Student: The target is an Rrf2 family transcriptional regulator from Actinomycetota, and the binder is a 67-residue minibinder.

Target sequence: MRISARADYAVRAALMLAAKQDGPLKAEAIAEAQDIPHKFLEGILNDMRRGGLVASQRGVRGGYRLARPARDISVADVVRAVDGPLVSVRGVRPPELAYSGPAESLLPLWIALRANVRRILEGVSLADVASGHLPDFVGALAEDPAAWSNP

Starting binder: MSDRITSFDDFLAKYEELRREGGIEPDEAEAAAILAKWRRPDLDADDWFDAYDDLFLLFLRAWRRAR

Here is the predicted structure of the unmutated complex.
């Protein structure tokens, strides 16, 4: 399981919008700040708009803004809007898997993995990230020195 | 709506779309390597997710070189 480059840029774009409190932000400004081609960013913004996370405004003073308060949009919401389900195994969501014999315990294993991925990514809002104040549970995980090693 | 890639034909079509619409020409050897990496039978949806990510990064690198 990994976060795609596209999802990473989507979260970065959404954070630019979360930080902009005085009106919409032009896609060009986001593209420059995030060092991504404007055309790729347009696709990302479109996916987030379709997902109900972003709204566009027309005109000279237009651009993009969050469609809901930053505190009500999770990092998971953004990732799902551009990449779909947070966890899949061979294209299947964990509750839909079937295993036999010695492999039967893989089902509860993947369910537990999904539960923990969801707890972290659904538990962190765009406001949390933009303010630098992650939930205590998430911060505690990141404080463990072992979390920083590269196995 | 989904732009899902579920076959090598879909993947190649997406490659050509990004090339033409973006006006970005990736390095020929890098592009050939990525196309060869994903020209395999029996790939699942997780494989095609990874393939799309490789494709996105290929064009991002090419764009950055051209700036």
């Amino acid at each position: 399981m990994r976060i795609s480059a596209r999802a990473d840029y989507a979260v970065r774009a959404a954070l630019m919008l979360a930080a902009k409190q005085d009106g919409p932000l032009k896609a060009e400004a986001i593209a420059e700040a995030q060092d991504i081609p404007h055309k790729f960013l347009e696709g990302i913004l479109n996916d987030m708009r379709r997902g109900g996370l972003v709204a566009s405004q027309r005109g000279v003073r237009g651009g993009y803004r969050l469609a809901r308060p930053a505190r009500d949009i999770s990092v998971a919401d953004v990732v799902r809007a551009v990449d779909g389900p947070l966890v899949s195994v061979r294209g299947v969501r964990p509750p839909e898997l079937a295993y036999s014999g010695p492999a039967e315990s893989l089902l509860p294993l993947w369910i537990a993995l999904r539960a923990n991925v969801r707890r972290i990514l659904e538990g962190v809002s765009l406001a949390d990230v933009a303010s630098g104040h992650l939930p205590d549970f998430v911060g505690a995980l990141a404080e463990d020195p072992a979390a920083w090693s590269n196995p | 709506m989904s732009d899902r890639i579920t076959s090598f034909d879909d993947f190649l079509a997406k490659y050509e779309e990004l090339r033409r619409e973006g006006g970005i020409e990736p390095d020929e050897a890098e592009a050939a390597a990525i196309l060869a990496k994903w020209r395999r039978p029996d790939l699942d949806a997780d494989d095609w997710f990874d393939a799309y990510d490789d494709l996105f990064l290929l064009f991002l690198r090419a764009w950055r070189r051209a700036r």

What is the site like?

Tutor: It includes the target's N-terminal stretch from Arg2 to Tyr9, a patch from Gln34 to Ile44, and a mostly loop segment from Asp83 to Gly91. All structures and binding outcomes here come from computation, not measurement. Each design carries one mutation in the parent, meaning the best binder so far.

Student: Suppose I claim that Tyr52 to Ile makes a better binder than the parent. Agree or disagree?

Tutor: Disagree; it is predicted to bind worse. Tyr52, in the binder's third helix, rests against target Arg6, and the variant has no reliable pose. A short, branched side chain may be a poor substitute for a flat ring beside arginine.

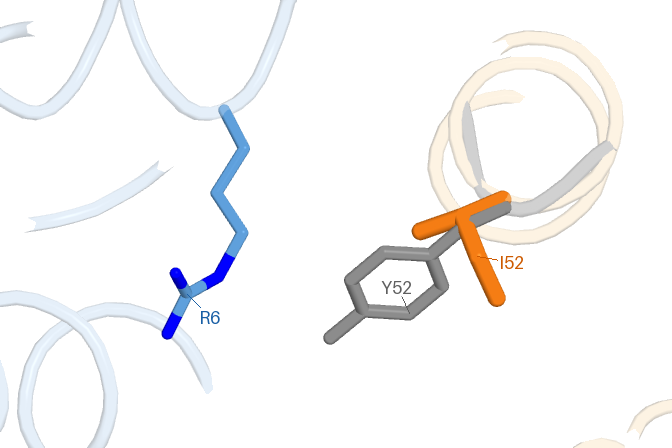
Tyr52 to Ile near target Arg6, overlaid on the parent's pose, with the old side chain gray, the new one orange and target residues blue. Dashes in these pictures mark polar contacts in a single prediction; some don't hold up in repeat predictions, and the text doesn't count them.

Student: Any binding benefit from Trp63 to Glu?

Tutor: None; it is a predicted liability. Trp63, late in the same helix, covers target Asp35, Ile36 and Pro37. With glutamate the binder cannot be placed confidently, plausibly because a broad ring gives way to a negative charge beside an aspartate.

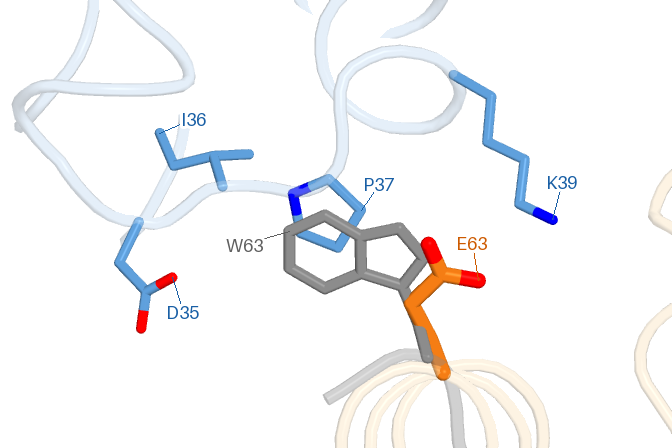
Trp63 to Glu, with target Asp35, Ile36, Pro37 and Lys39.

Student: Does Trp63 to Asp strengthen binding?

Tutor: No, predicted binding gets weaker, again without a dependable pose. Aspartate brings the same charge as glutamate and has even less surface to lay over target Ile36 and Pro37.

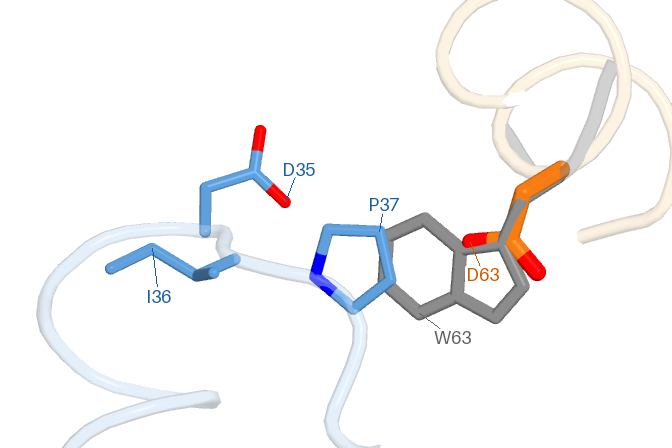
Trp63 to Asp, with target Asp35, Ile36 and Pro37.

Student: Is the interaction likely to be reinforced by Asp53 to Asn?

Tutor: No, it is expected to be undermined. Asp53, in the third helix, touches target Ser4 and hydrogen-bonds to the backbone of target Ala5. The variant's placement is uncertain. Asparagine is nearly the same size, so the charged carboxylate, a strong hydrogen-bond acceptor, probably matters.

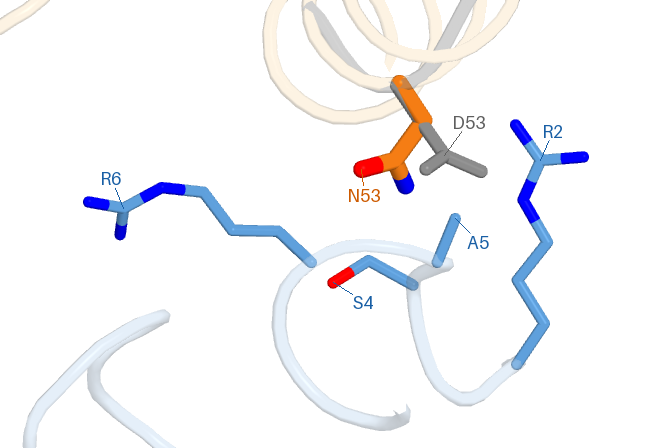
Asp53 to Asn overlaid on the parent's pose, with target Arg2, Ser4, Ala5 and Arg6.

Student: Would the binder bind better or worse after Gly22 to Leu?

Tutor: Far better, by prediction, and this design becomes the parent. Gly22, in the first helix, only grazes target Lys39, whereas leucine settles against target Pro37 and Phe40, probably burying nonpolar surface that glycine cannot reach.

Elsewhere, binder Leu60 gains contact with target Ile36, and binder Arg64 hydrogen-bonds to the backbone of target Gln34. Binder Asp46 and Phe59 lose their packing against target Arg90 and Phe40, respectively.

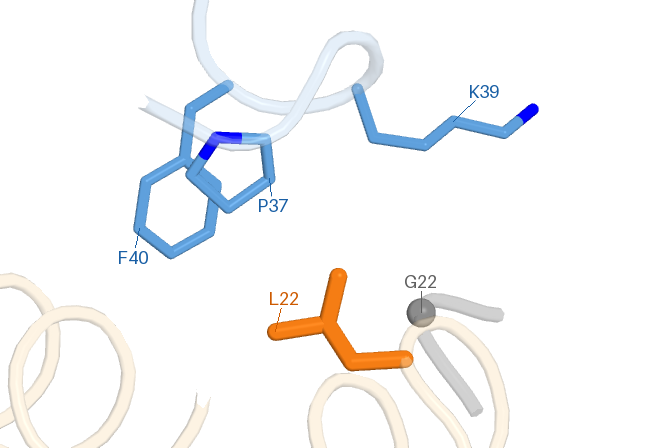
Gly22 to Leu, with target Pro37, Lys39 and Phe40.

Student: My claim is that Arg64 to Tyr improves on this parent. Do you agree?

Tutor: I disagree; modelled binding is far worse. Near the end of the third helix, Arg64 forms a salt bridge with target Asp35 and hydrogen-bonds to target Tyr9 and the backbone of target Gln34 and Asp35. No convincing pose emerges with tyrosine, which presumably lacks the charge and donors to sustain that network.

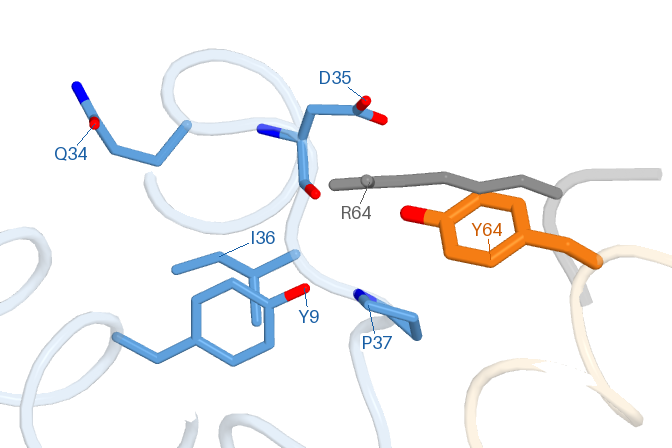
Arg64 to Tyr, with target Tyr9 and Gln34 through Pro37.

Student: Is there any benefit from Trp63 to Lys?

Tutor: None; it is a large predicted liability, with no trustworthy pose. Since a positive charge fares poorly too, losing the ring's cover over target Asp35, Ile36 and Pro37 seems a better explanation than repulsion alone.

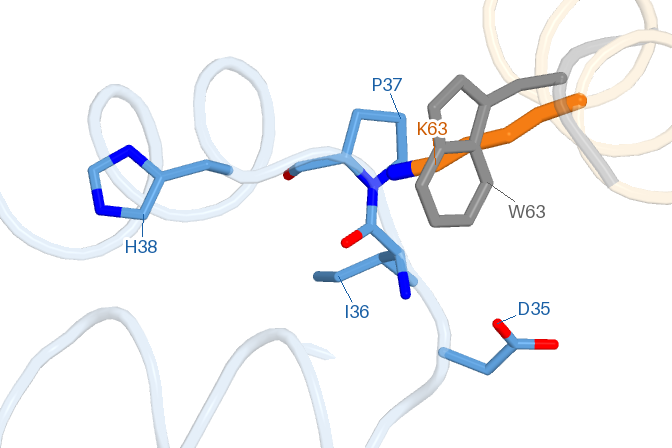
Trp63 to Lys overlaid on the parent's pose, with target Asp35 through His38.

Student: Does Asp53 to Ser strengthen binding?

Tutor: No, computed binding gets much weaker, and the binder's position is unresolved. Serine can form hydrogen bonds, but it is short and neutral, and may not hold the backbone of target Ala5 as aspartate does.

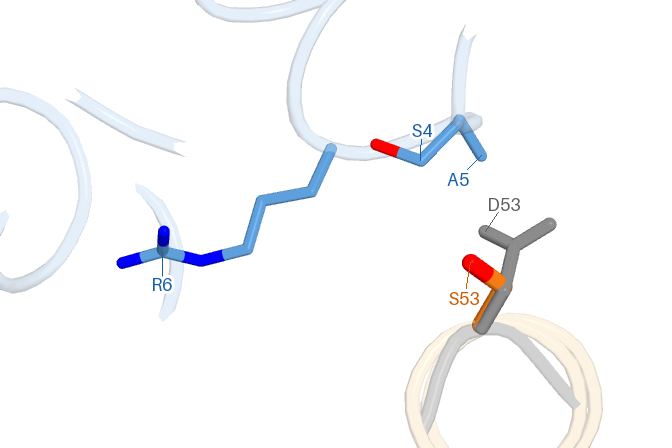
Asp53 to Ser overlaid on the parent's pose, with target Ser4, Ala5 and Arg6.

Student: Is Phe56 to Met likely to reinforce the interaction?

Tutor: No, it is predicted to undermine it. Phe56, midway along the third helix, nestles among target Ala5, Arg6, Tyr9 and Phe40. Methionine keeps all but Ala5, and binder Arg64 loses its bond to target Gln34. New salt bridges from binder Asp53 and Asp54 to target Arg2 do not compensate. A rigid ring probably fills this space better than a flexible chain.

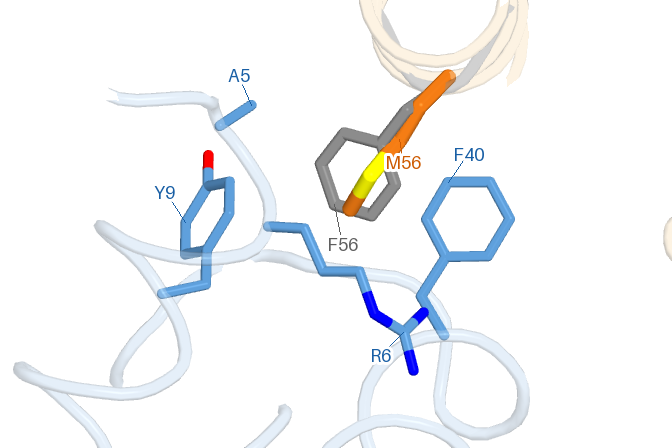
Phe56 to Met, with target Ala5, Arg6, Tyr9 and Phe40.

Student: Would binding be better or worse after Asp44 to Asn?

Tutor: Neither; it is expected to be similar, so the parent stays. This binder loop residue lies against target Arg90, and asparagine keeps that contact while adding target Gly91. The negative charge appears dispensable here, even beside an arginine.

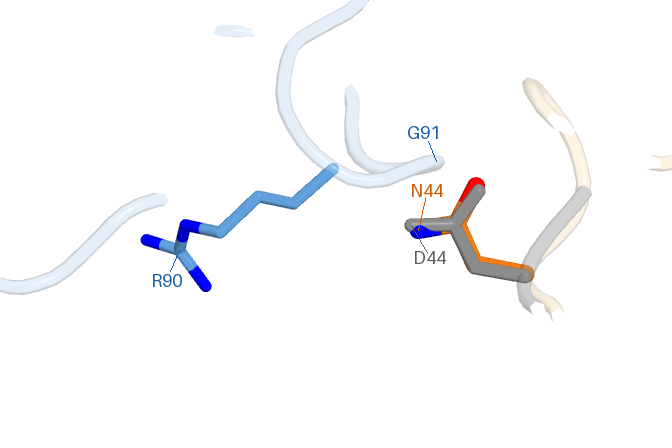
Asp44 to Asn, with target Arg90 and Gly91.

Student: Agree or disagree: the Asp53 to Gln design is a better binder than the parent?

Tutor: Disagree; it is predicted to bind far worse and finds no reliable pose. Glutamine, like asparagine and serine, is polar but neutral. Together they suggest that the spot beside target Ser4 and Ala5 needs aspartate's charge, and perhaps its exact reach.

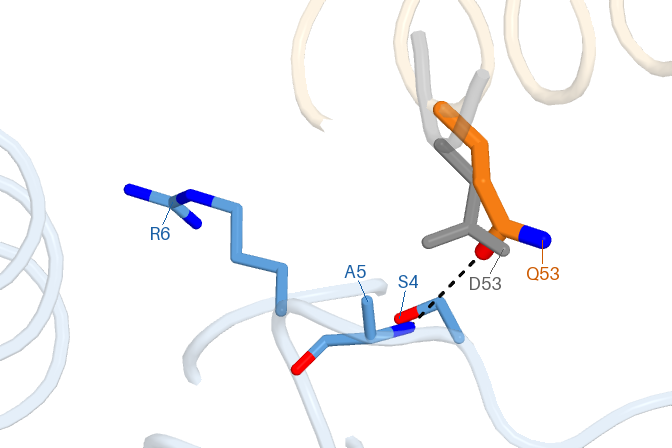
Asp53 to Gln, with target Ser4, Ala5 and Arg6.

Student: Any binding benefit from Tyr52 to Trp?

Tutor: No predicted benefit and no harm, so tyrosine stays. Tryptophan also leans on target Arg6, and binder Asp46 picks up packing against target Gly91. Given the isoleucine result, an aromatic face seems useful here, while a larger one adds little.

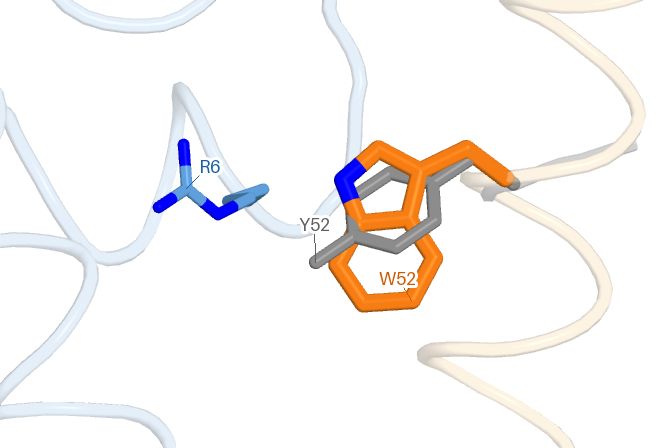
Tyr52 to Trp, with target Arg6.

Student: Does Phe49 to Lys strengthen binding?

Tutor: Yes, it strengthens predicted binding, and Lys49 joins Leu22 in the parent. Early in the third helix, Phe49 sits against target Ser4 and Asp83. Lysine instead hydrogen-bonds to the backbone of that aspartate, so this polar spot may prefer a donor to a nonpolar ring. Binder Tyr52 also gains a hydrogen bond to target Arg6, and binder Asp44 and Asp46 gain packing against target Gly91.

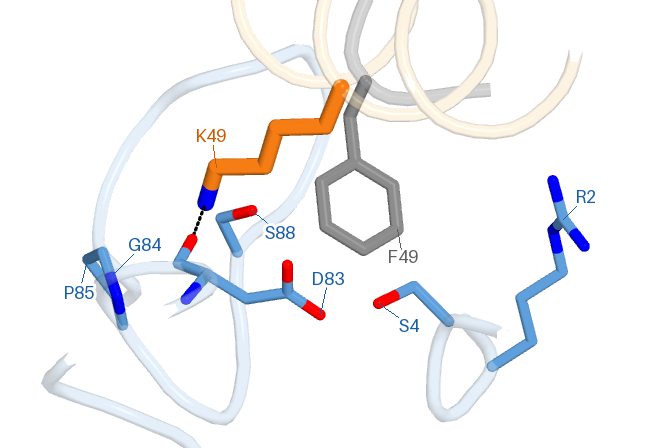
Phe49 to Lys, with target Arg2, Ser4, Asp83 through Pro85, and Ser88.

Student: Is the interaction likely to be reinforced by Asp46 to Glu?

Tutor: No, the prediction has it undermined. Near the start of the third helix, Asp46 hydrogen-bonds to target Ser88 and the backbone of target Gly91. Glutamate merely touches that serine, and the bond from binder Tyr52 to target Arg6 disappears too. The charge is unchanged, so the extra length probably spoils the geometry.

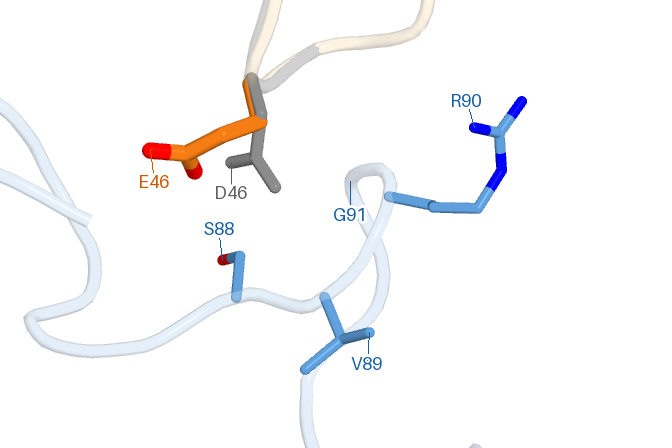
Asp46 to Glu, with target Ser88 through Gly91.

Student: Better or worse after Leu60 to Lys?

Tutor: Far worse, according to the prediction. Leu60, in the third helix, fits against target Tyr9 and Ile36. Lysine keeps both and adds a salt bridge and a backbone hydrogen bond with target Asp35. However, binder Arg64 loses its bond to target Tyr9, and binder Leu22 leaves target Pro37. Putting a charge in a nonpolar spot and disturbing its neighbours may cost more than the new bonds return.

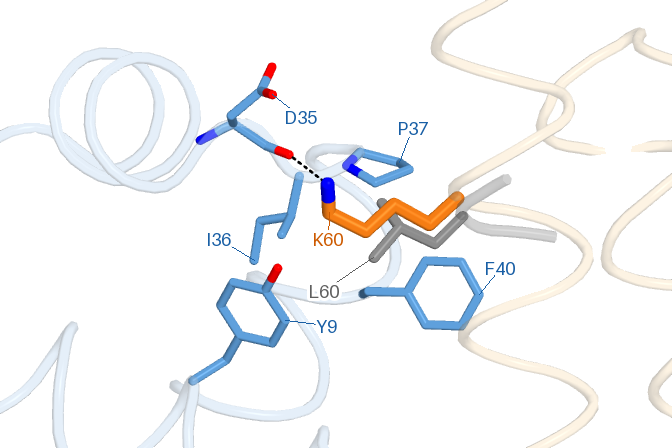
Leu60 to Lys, with target Tyr9, Asp35 through Pro37, and Phe40.

Student: Say I claim that Leu60 to Trp beats the parent. Do you agree?

Tutor: I disagree; computed binding is far worse, with no settled pose. Tryptophan is hydrophobic too, but probably too bulky for leucine's place beside target Tyr9 and Ile36.

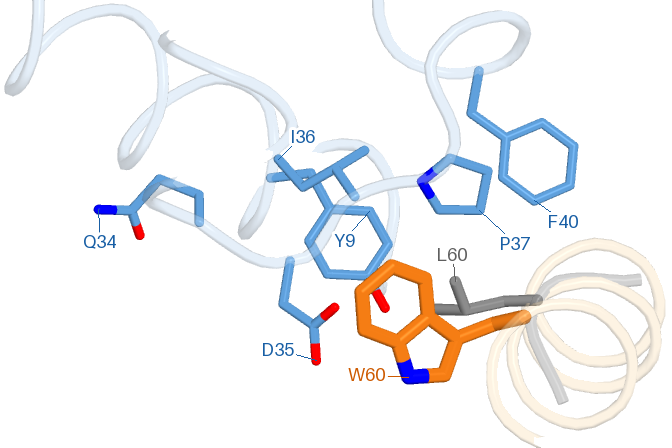
Leu60 to Trp, with target Tyr9, Gln34 through Pro37, and Phe40.

Student: Any benefit from Leu18 to His?

Tutor: Yes, a predicted benefit, and His18 is carried into the parent. Both side chains reach from the first helix to target Phe40, so the local contacts do not explain the gain. Histidine may pair well with that ring, or changes elsewhere may help: binder Asp53 adds a hydrogen bond to the backbone of target Arg6, and binder Phe56 reaches target Ile44.

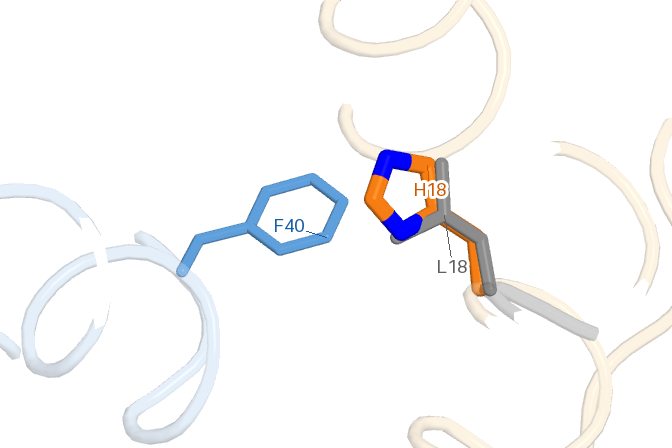
Leu18 to His, with target Phe40.

Student: Does Leu60 to Ala strengthen binding?

Tutor: No, modelled binding gets much weaker. Alanine loses touch with target Tyr9 and Ile36 and only brushes target Pro37 and Phe40, probably leaving a gap. Alongside lysine and tryptophan, this suggests that the position needs both nonpolar character and a moderate size.

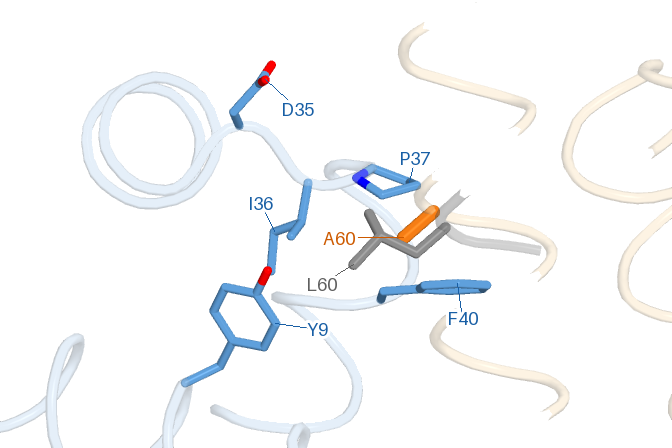
Leu60 to Ala, with target Tyr9, Asp35 through Pro37, and Phe40.

Student: In the current parent, is Trp63 to Asp likely to reinforce the interaction?

Tutor: No, it is predicted to undermine it severely. Aspartate touches target Phe40 in place of target Asp35, Ile36 and Pro37. Binder His18 loses target Phe40, and binder Leu22 trades target Pro37 for target Lys39. The gains elsewhere apparently cannot make up for the missing ring.

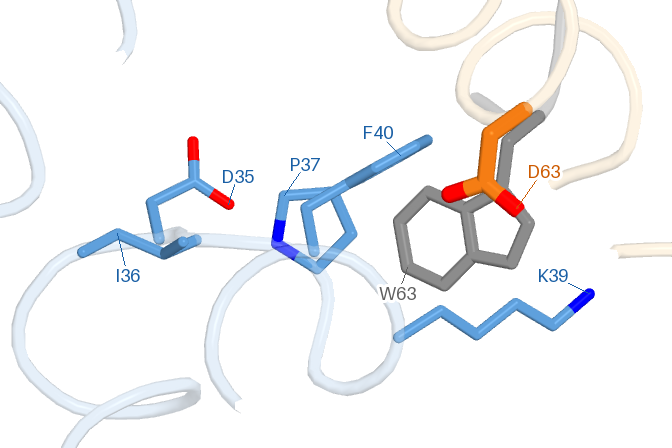
Trp63 to Asp, with target Asp35 through Pro37, Lys39 and Phe40.

Student: Which design ranks highest overall?

Tutor: The one combining Gly22 to Leu, Phe49 to Lys and Leu18 to His. It is predicted to bind far better than the starting binder, and its interface is modelled with confidence.

Its sequence: MSDRITSFDDFLAKYEEHRRELGIEPDEAEAAAILAKWRRPDLDADDWKDAYDDLFLLFLRAWRRAR

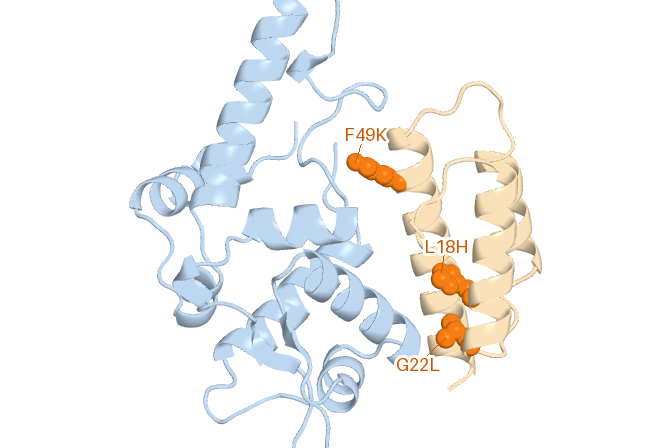
The whole final complex, with the target pale blue, the binder pale orange and side chains that differ from the start as orange spheres.

Student: So what does this target want from a binder?

Tutor: The predictions favor a closely fitted nonpolar face on the binder's third helix: aromatic Phe56 against target Tyr9 and Phe40, medium-sized Leu60 against target Tyr9 and Ile36, and broad Trp63 over target Asp35 through Pro37. From the binder's first helix, Leu22 and His18 extend the cover around target Phe40.

Around that face, they favor polar groups that reach the target's backbone: short carboxylates at binder positions 46 and 53, lysine at 49, and arginine at 64, which also pairs with target Asp35. Binder position 52 accepts tyrosine or tryptophan, and 44 accepts aspartate or asparagine.

They disfavor replacing the binder's rings at 52, 56 or 63 with the nonaromatic side chains seen here, neutralizing 53, lengthening 46, putting tyrosine at 64, or making 60 charged, bulky or tiny. An added salt bridge does not ensure better predicted binding when the surrounding fit suffers.